Residue replacements in a nanobody against a Monosporascus RlpA-like protein

Target, an RlpA-like double-psi beta-barrel domain-containing protein (possibly just one domain of it): MALAKLLLALTCTASNAVAFSGDMTYYDPEGAPGACGGRHLGSDKVVSVPLSHYGNYPNPNNCPSCGKTMRIHRNGKTTTAKVVDKCKGCAGDRIDVTKAVFSDLADLNLGRVQVTWEWA

Starting nanobody: QVQLVESGGGSVQAGGSLRLSCAASGYTSSIVVMGWFRQAPGKEREGVAALYTSHDTTYYADSVKGRFTVSLDNAKNTVYLQMNSLKPEDTALYYCAATRRGIFRFSRPEGYDYWGQGTQVTVSA

Predicted structure:
Amino acid sequence: MALAKLLLALTCTASNAVAFSGDMTYYDPEGAPGACGGRHLGSDKVVSVPLSHYGNYPNPNNCPSCGKTMRIHRNGKTTTAKVVDKCKGCAGDRIDVTKAVFSDLADLNLGRVQVTWEWA
Amino acid sequence: QVQLVESGGGSVQAGGSLRLSCAASGYTSSIVVMGWFRQAPGKEREGVAALYTSHDTTYYADSVKGRFTVSLDNAKNTVYLQMNSLKPEDTALYYCAATRRGIFRFSRPEGYDYWGQGTQVTVSA
Repeated sequence: MALAKLLLALTCTASNAVAFSGDMTYYDPEGAPGACGGRHLGSDKVVSVPLSHYGNYPNPNNCPSCGKTMRIHRNGKTTTAKVVDKCKGCAGDRIDVTKAVFSDLADLNLGRVQVTWEWA
Repeated sequence: QVQLVESGGGSVQAGGSLRLSCAASGYTSSIVVMGWFRQAPGKEREGVAALYTSHDTTYYADSVKGRFTVSLDNAKNTVYLQMNSLKPEDTALYYCAATRRGIFRFSRPEGYDYWGQGTQVTVSA
């Protein structure tokens, strides 16, 4: 029984090996409501995700991806962000983050950078 | 490359309405922000309104807030500026602008990479 619980923890760790790759851009939510219903500022560590990750649920009782945390990587740096909105214009695995998240990984003047990310 | 084409300008009496359109073509899936600027003769270009193409977040200059509405038709890659309660001081050449990057302020022209040729709006007293 204890060994089976350890194996389940290891399988959860193995699922963290699935990574996505795409551009990261930023926006300023300025307290506007996101698709998840919350309101956020550019100082909050939040992200808007492509429709392929946000709202495609086969079961009507499933929630959107709202409140899930991702880890985002660039050039040996890592940050996290919580999903609060959908990114209607994001192709592929592109994500759109707040300035707080973007500035952890890149100078804001770059405006758009390549990243990898995974679900935490 | 992105191309922007404005339309819908014209002449109207004070208190009237106009709707401007800006159709985007080319690599439009990479556009992050679309906005409207205007320039009256002898004046500097000023920001009017903008939106993020991936969100419902919009921005307005104080001088147009409550009178102008910016909106986006994603299927047509077209941004609109609905201008109500027009005043003679709204007379200007109106430009559509777009960028593929995040911006610090919507009203700063240097944040925008692509520009249309403009459409004239004239409001008579």

The site includes target strand residues Thr25, Tyr26, Asp96 and Asp85 to Cys87, loop stretches around Tyr27, Lys88, Arg94 and Arg112, and helical residues Lys99 and Leu108 to Leu110. Numbering is sequential along each chain and follows no antibody scheme. Every structure here is computed, and every binding outcome is a prediction from a modeled interface, not a measurement. Each candidate is built on the current lead and compared with it.

1. Ile103Val and Phe104Asp change CDR3, where Ile103 grazes target Tyr26 and Lys99, and Phe104 rests on target Leu108 and Asn109. Predicted binding improves, and this becomes the current lead. Val103 stays peripheral, while Asp104 forms a salt bridge with Lys99 and backbone hydrogen bonds to Tyr26 and Lys99. Charge pairing probably helps, though neither replacement is tried alone.

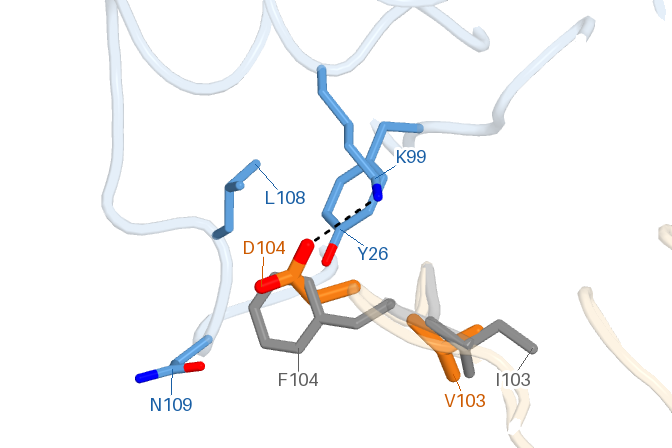
Phe104Asp and Ile103Val near target Tyr26, Lys99, Leu108 and Asn109, with old side chains gray, new ones orange and target residues blue. Only one of the repeated predictions is pictured each time, with dashes for its possible hydrogen bonds; the text follows the consensus of the predictions, so the two can differ.

2. Thr57Arg alters a CDR2 residue that brushes target Tyr27, Asp28 and Pro29, while Gly102Leu alters a CDR3 residue that hydrogen bonds to target Gly111, backbone to backbone. With both, the binder is expected to bind far worse. No reliable pose emerges, and either larger side chain could be responsible.

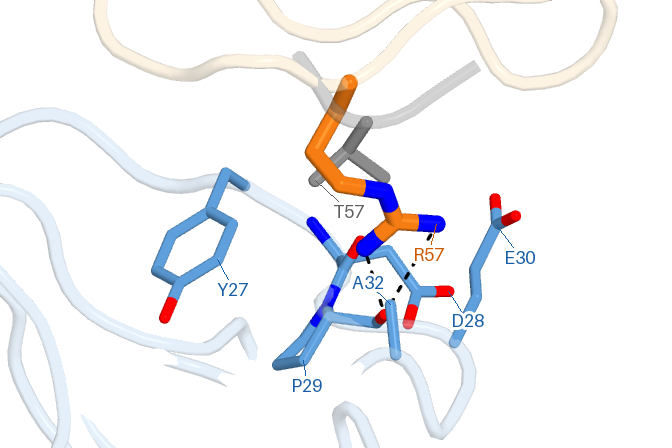
Thr57Arg beside target Tyr27, Asp28, Pro29, Glu30 and Ala32.

3. Asp56Ile replaces a CDR2 residue that forms a salt bridge with target Lys88. Predicted affinity is much lower than the current lead's. The model cannot place this candidate confidently, so it is unclear whether losing the charge or adding a branched side chain matters more.

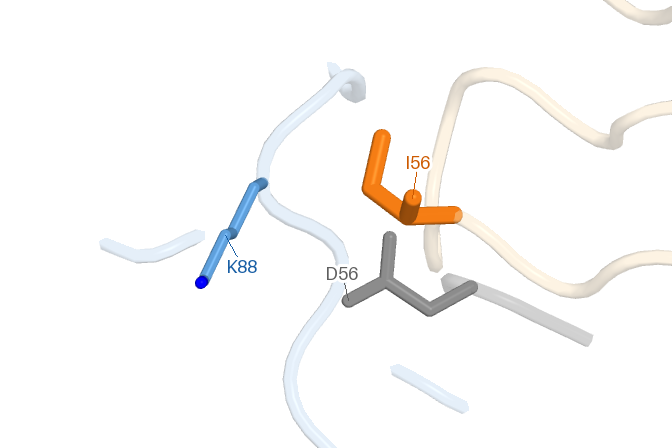
Asp56Ile beside target Lys88.

4. Gly102Asp, on its own, changes the glycine bonded to target Gly111. It makes the binder bind far worse in the prediction, with no dependable pose. Glycine probably suits this close backbone approach because it has no side chain to accommodate.

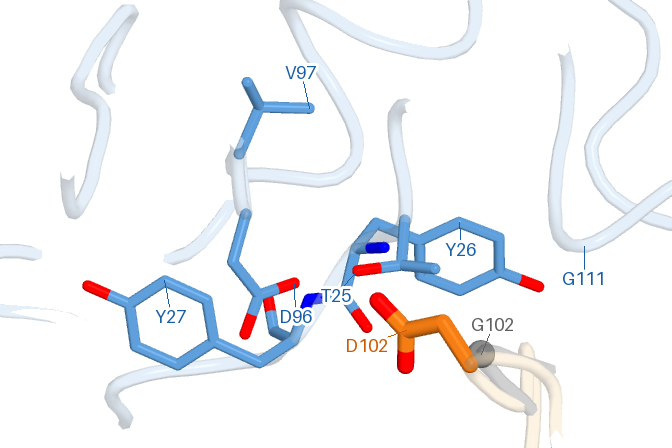
Gly102Asp laid onto the earlier design's pose, near target Thr25, Tyr26, Tyr27, Asp96 and Gly111.

5. Tyr52Arg comes with Val103Ile. In CDR2, Tyr52 packs against target Tyr26 and Tyr27 and hydrogen bonds to the Tyr26 backbone, while Val103 skims Tyr26 and Lys99. Computed affinity worsens. Arg52 keeps the hydrogen bond and the Tyr27 contact, but binder Asp104 loses its backbone bonds, and binder Ser54 trades target Gly89 for Asp96. Either replacement might be shifting the loops.

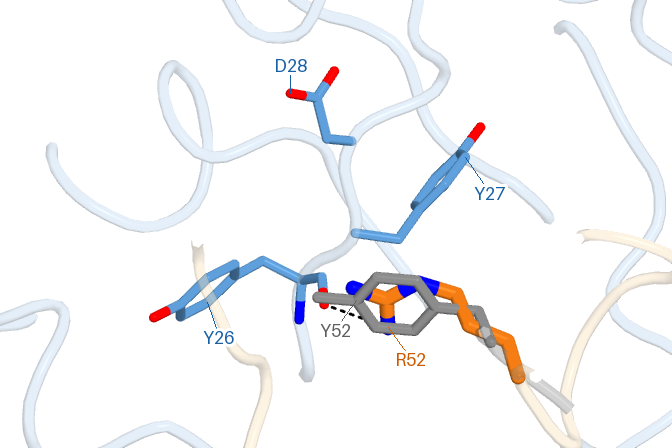
Tyr52Arg beside target Tyr26, Tyr27 and Asp28.

6. His55Ser and Val103Trp replace a CDR2 histidine that lies against target Tyr27 and hydrogen bonds to target Asp96, and the valine lightly touching Tyr26 and Lys99. The pair greatly weakens predicted binding and leaves no credible pose. Serine may be too short to do histidine's job, or tryptophan too large to fit.

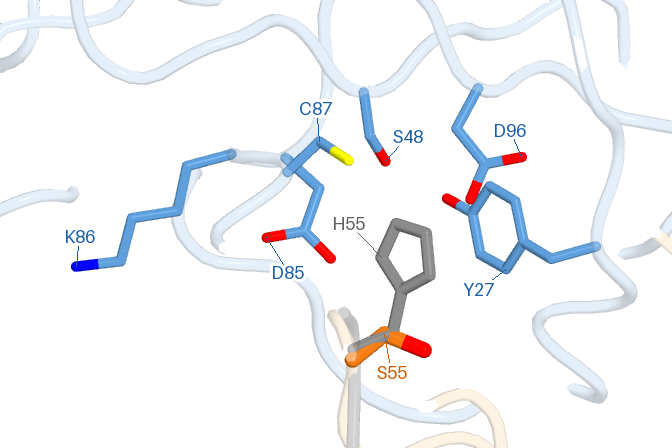
His55Ser laid onto the earlier design's pose, near target Tyr27, Ser48, Asp85, Lys86, Cys87 and Asp96.

7. Ser30Asp changes a CDR1 residue in slight contact with target Arg112. Modeled binding improves, making this the current lead. Asp30 forms a salt bridge with Arg112, so the likely gain is a negative charge placed within reach of a positive one.

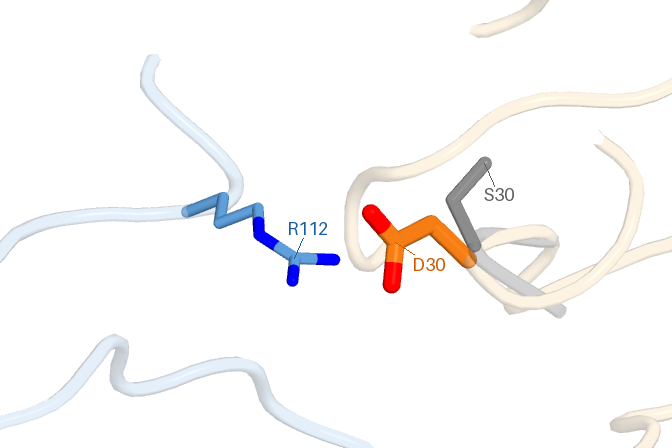
Ser30Asp beside target Arg112.

8. Val32Leu is paired with Arg100Leu. Val32 in CDR1 grazes target Thr25, Arg94 and Arg112, and Arg100 in CDR3 makes a backbone hydrogen bond to Arg112 despite their like charges. This candidate is expected to bind much worse. Leu32 packs against Thr25 and Leu100 keeps the bond, but binder Arg101 loses its hold on target Asn109 and Arg112. Extra bulk at 32 may displace CDR3.

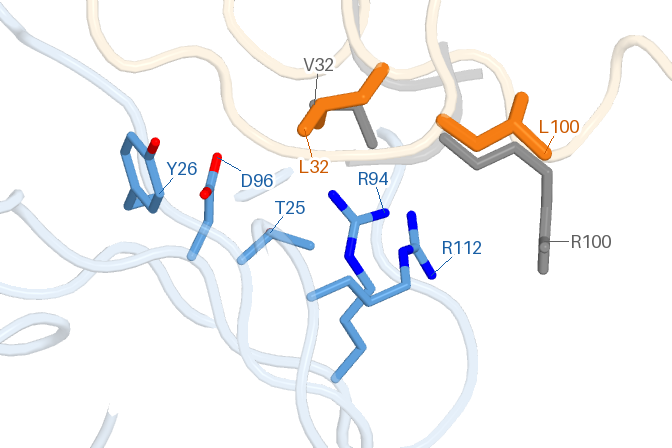
Val32Leu and Arg100Leu near target Thr25, Tyr26, Arg94, Asp96 and Arg112.

9. His55Trp and Arg101Trp replace the histidine contacting target Tyr27 and Asp96, and a CDR3 arginine that lies on target Gly111 and Arg112 and hydrogen bonds to the Asn109 backbone. Predicted affinity is far lower, and the pose is uncertain. Either bulky ring could disrupt a polar contact.

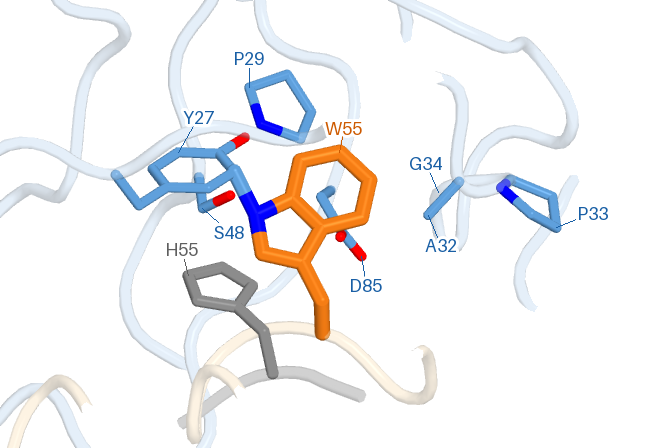
His55Trp near target Tyr27, Pro29, Ala32, Ser48 and Asp85.

10. Tyr52His and Val103Ile change the tyrosine contacting target Tyr27 and the Tyr26 backbone, and the valine at the edge of Tyr26 and Lys99. They make the binder bind worse in the model. His52 still meets Tyr27 but lacks the hydrogen bond, and binder Arg101 loses its bond to target Asn109. Tyrosine may fit better, but Ile103, shared with candidate 5, could explain both results.

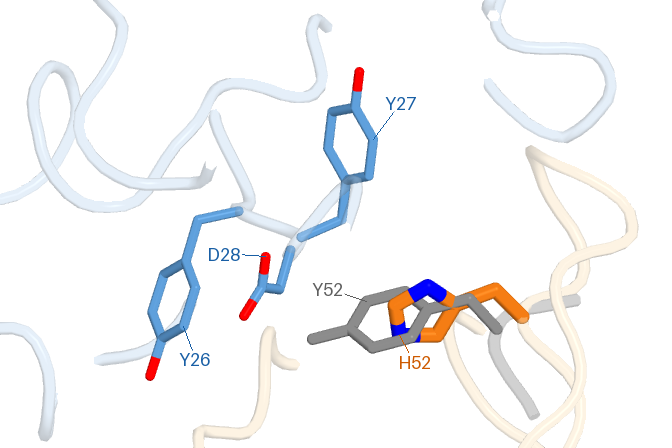
Tyr52His beside target Tyr26, Tyr27 and Asp28.

11. Ser29Gln and Ser54Ile replace a CDR1 serine that brushes target Gly89 and a CDR2 serine that hydrogen bonds to its backbone. Expected affinity worsens. Gln29 finds no stable partner, while Ile54 packs against target Cys87, Gly89 and Asp96. Trading a hydroxyl for a greasy group beside a carboxylate may be costly, though Gln29 could also contribute.

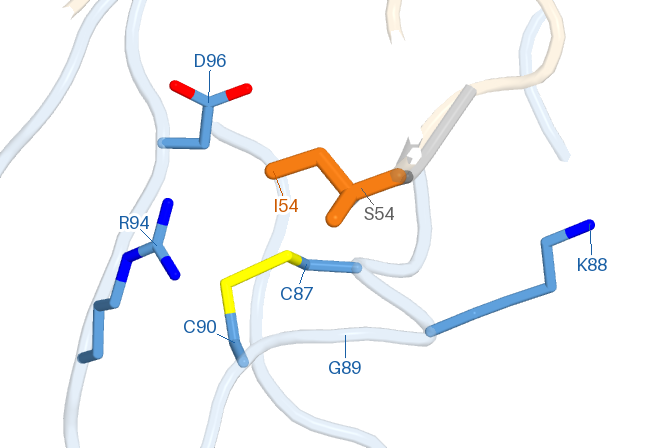
Ser54Ile near target Cys87, Lys88, Gly89, Arg94 and Asp96.

12. Arg100Thr removes a positive charge close to target Arg112, at a position that bonds to it through the backbone. It has essentially no effect on predicted binding, and the current lead keeps Arg100. Thr100 preserves the bond, although binder Arg101 stops packing against Arg112. The backbone seems to matter more here than the charge.

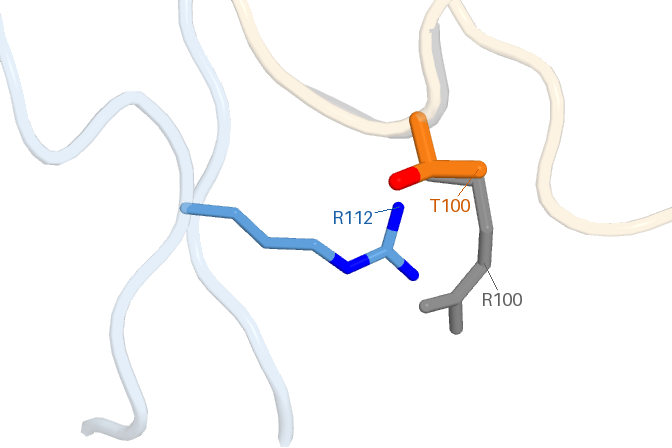
Arg100Thr beside target Arg112.

13. Val32Met and Arg100Ile revisit the valine near target Thr25, Arg94 and Arg112, and the arginine bonded to Arg112. Computed binding deteriorates sharply. Met32 packs against Thr25, Ile100 keeps the bond, and binder Tyr52 gains one to the target Asp28 backbone. However, binder Arg101 leaves Arg112 and binder Asp104 loses its bond to target Tyr26. Since Thr100 is tolerated, crowding at 32 is the likelier cause, though a hydrophobic residue at 100 may also hurt.

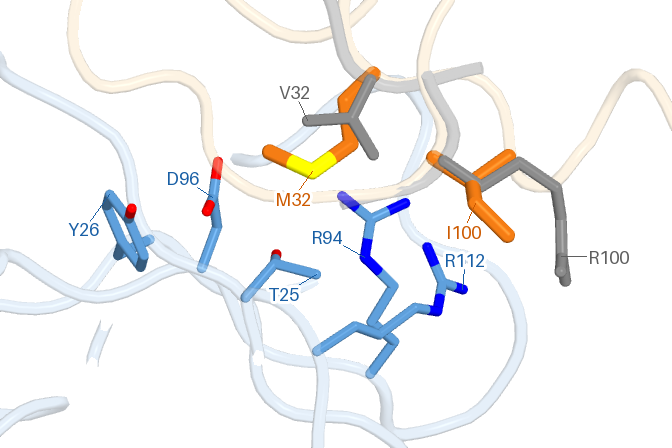
Val32Met and Arg100Ile near target Thr25, Tyr26, Arg94, Asp96 and Arg112.

14. Asp30Gln removes the salt bridge to target Arg112, and Gly102Asp changes the glycine whose backbone now bonds to target Tyr26 and Gly111. The binder is predicted to bind far worse. It adopts a different pose, with Gln30 bonding to the target Glu30 backbone, and Asp102 making a backbone bond to Arg94 and a salt bridge with Arg112. As in candidate 4, Asp102 appears incompatible with the original fit.

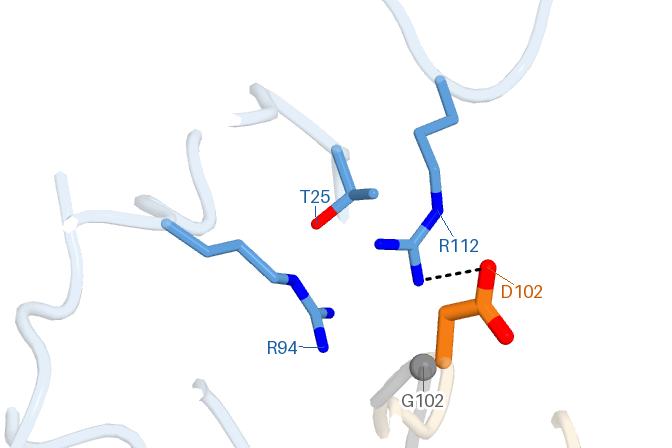
Gly102Asp near target Thr25, Arg94 and Arg112, with the old binder laid onto the new pose.

15. Tyr52His and Gly102Val replace the tyrosine contacting target Tyr26 and Tyr27, and the glycine bonded to Tyr26 and Gly111. Modeled affinity is much lower. His52 retains tyrosine's contacts. Val102 keeps the Gly111 bond but loses the one to Tyr26, pressing against Thr25 and Tyr26 instead. Binder Tyr59 lets go of target Asp28 and Glu30, and binder Arg101 of Asn109. A side chain at 102 again looks disruptive, though His52 may share the cost.

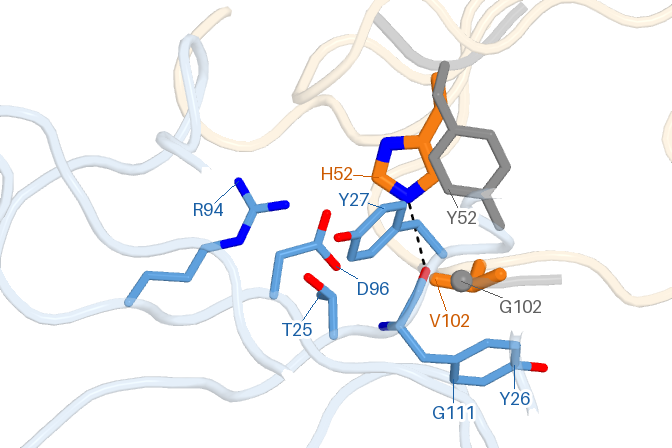
Gly102Val and Tyr52His near target Thr25, Tyr26, Tyr27, Arg94, Asp96 and Gly111.

16. Asp56Pro changes the CDR2 aspartate, which by now only grazes target Lys88. The prediction has it binding better, and it becomes the current lead. Pro56 packs against target Ala32, binder Asp30 adds a salt bridge with target Arg94, and binder Tyr52 bonds to the Asp28 backbone. Binder Tyr59 loses Asp28 and Glu30, and binder Arg101 loses Asn109. Given the isoleucine result, hydrophobicity alone is an unlikely explanation, and proline's ring may hold the loop in a favorable shape.

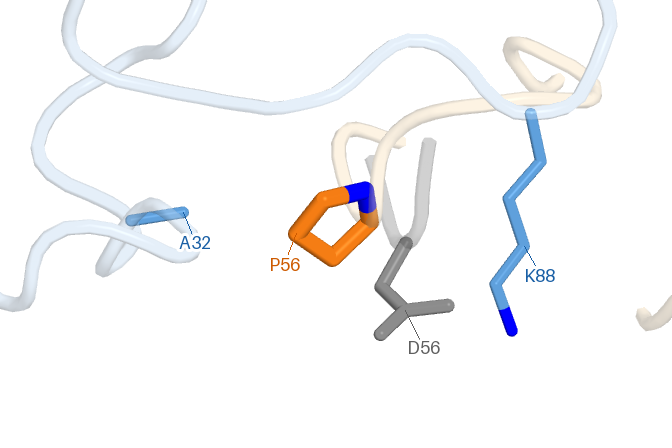
Asp56Pro near target Ala32 and Lys88.

Candidate 16 is the best overall, carrying Ser30Asp, Asp56Pro, Ile103Val and Phe104Asp. It has a confidently modeled interface and is predicted to bind far better than the starting nanobody.

Final sequence: QVQLVESGGGSVQAGGSLRLSCAASGYTSDIVVMGWFRQAPGKEREGVAALYTSHPTTYYADSVKGRFTVSLDNAKNTVYLQMNSLKPEDTALYYCAATRRGVDRFSRPEGYDYWGQGTQVTVSA

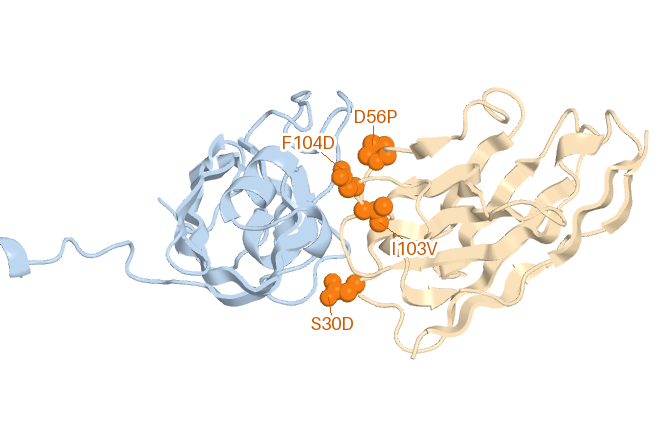
The final complex, with the target pale blue, the binder pale orange and side chains that differ from the start shown as orange spheres.

For this target, the predictions favor acidic binder residues facing its basic ones: Asp30 against Arg94 and Arg112, and Asp104, introduced together with Val103, against Lys99. They favor glycine at binder 102, where the backbone meets target Gly111, and proline at 56 against target Ala32. Binder 100 works through its backbone and accepts arginine or threonine.

With less certainty, because these positions change only in pairs, the predictions favor keeping the binder's aromatic Tyr52 and His55 on target Tyr27, with His55 also bonding to Asp96. The same goes for small, polar Ser54 at target Gly89, compact Val32 at Thr25, Thr57 at Asp28 and Glu30, and Arg101 along Gly111 and Arg112. They argue against a side chain at 102, isoleucine at 56, and probably extra bulk at 32, 54 or 103, since added packing often accompanies weaker predicted binding when nearby hydrogen bonds or loop contacts are lost.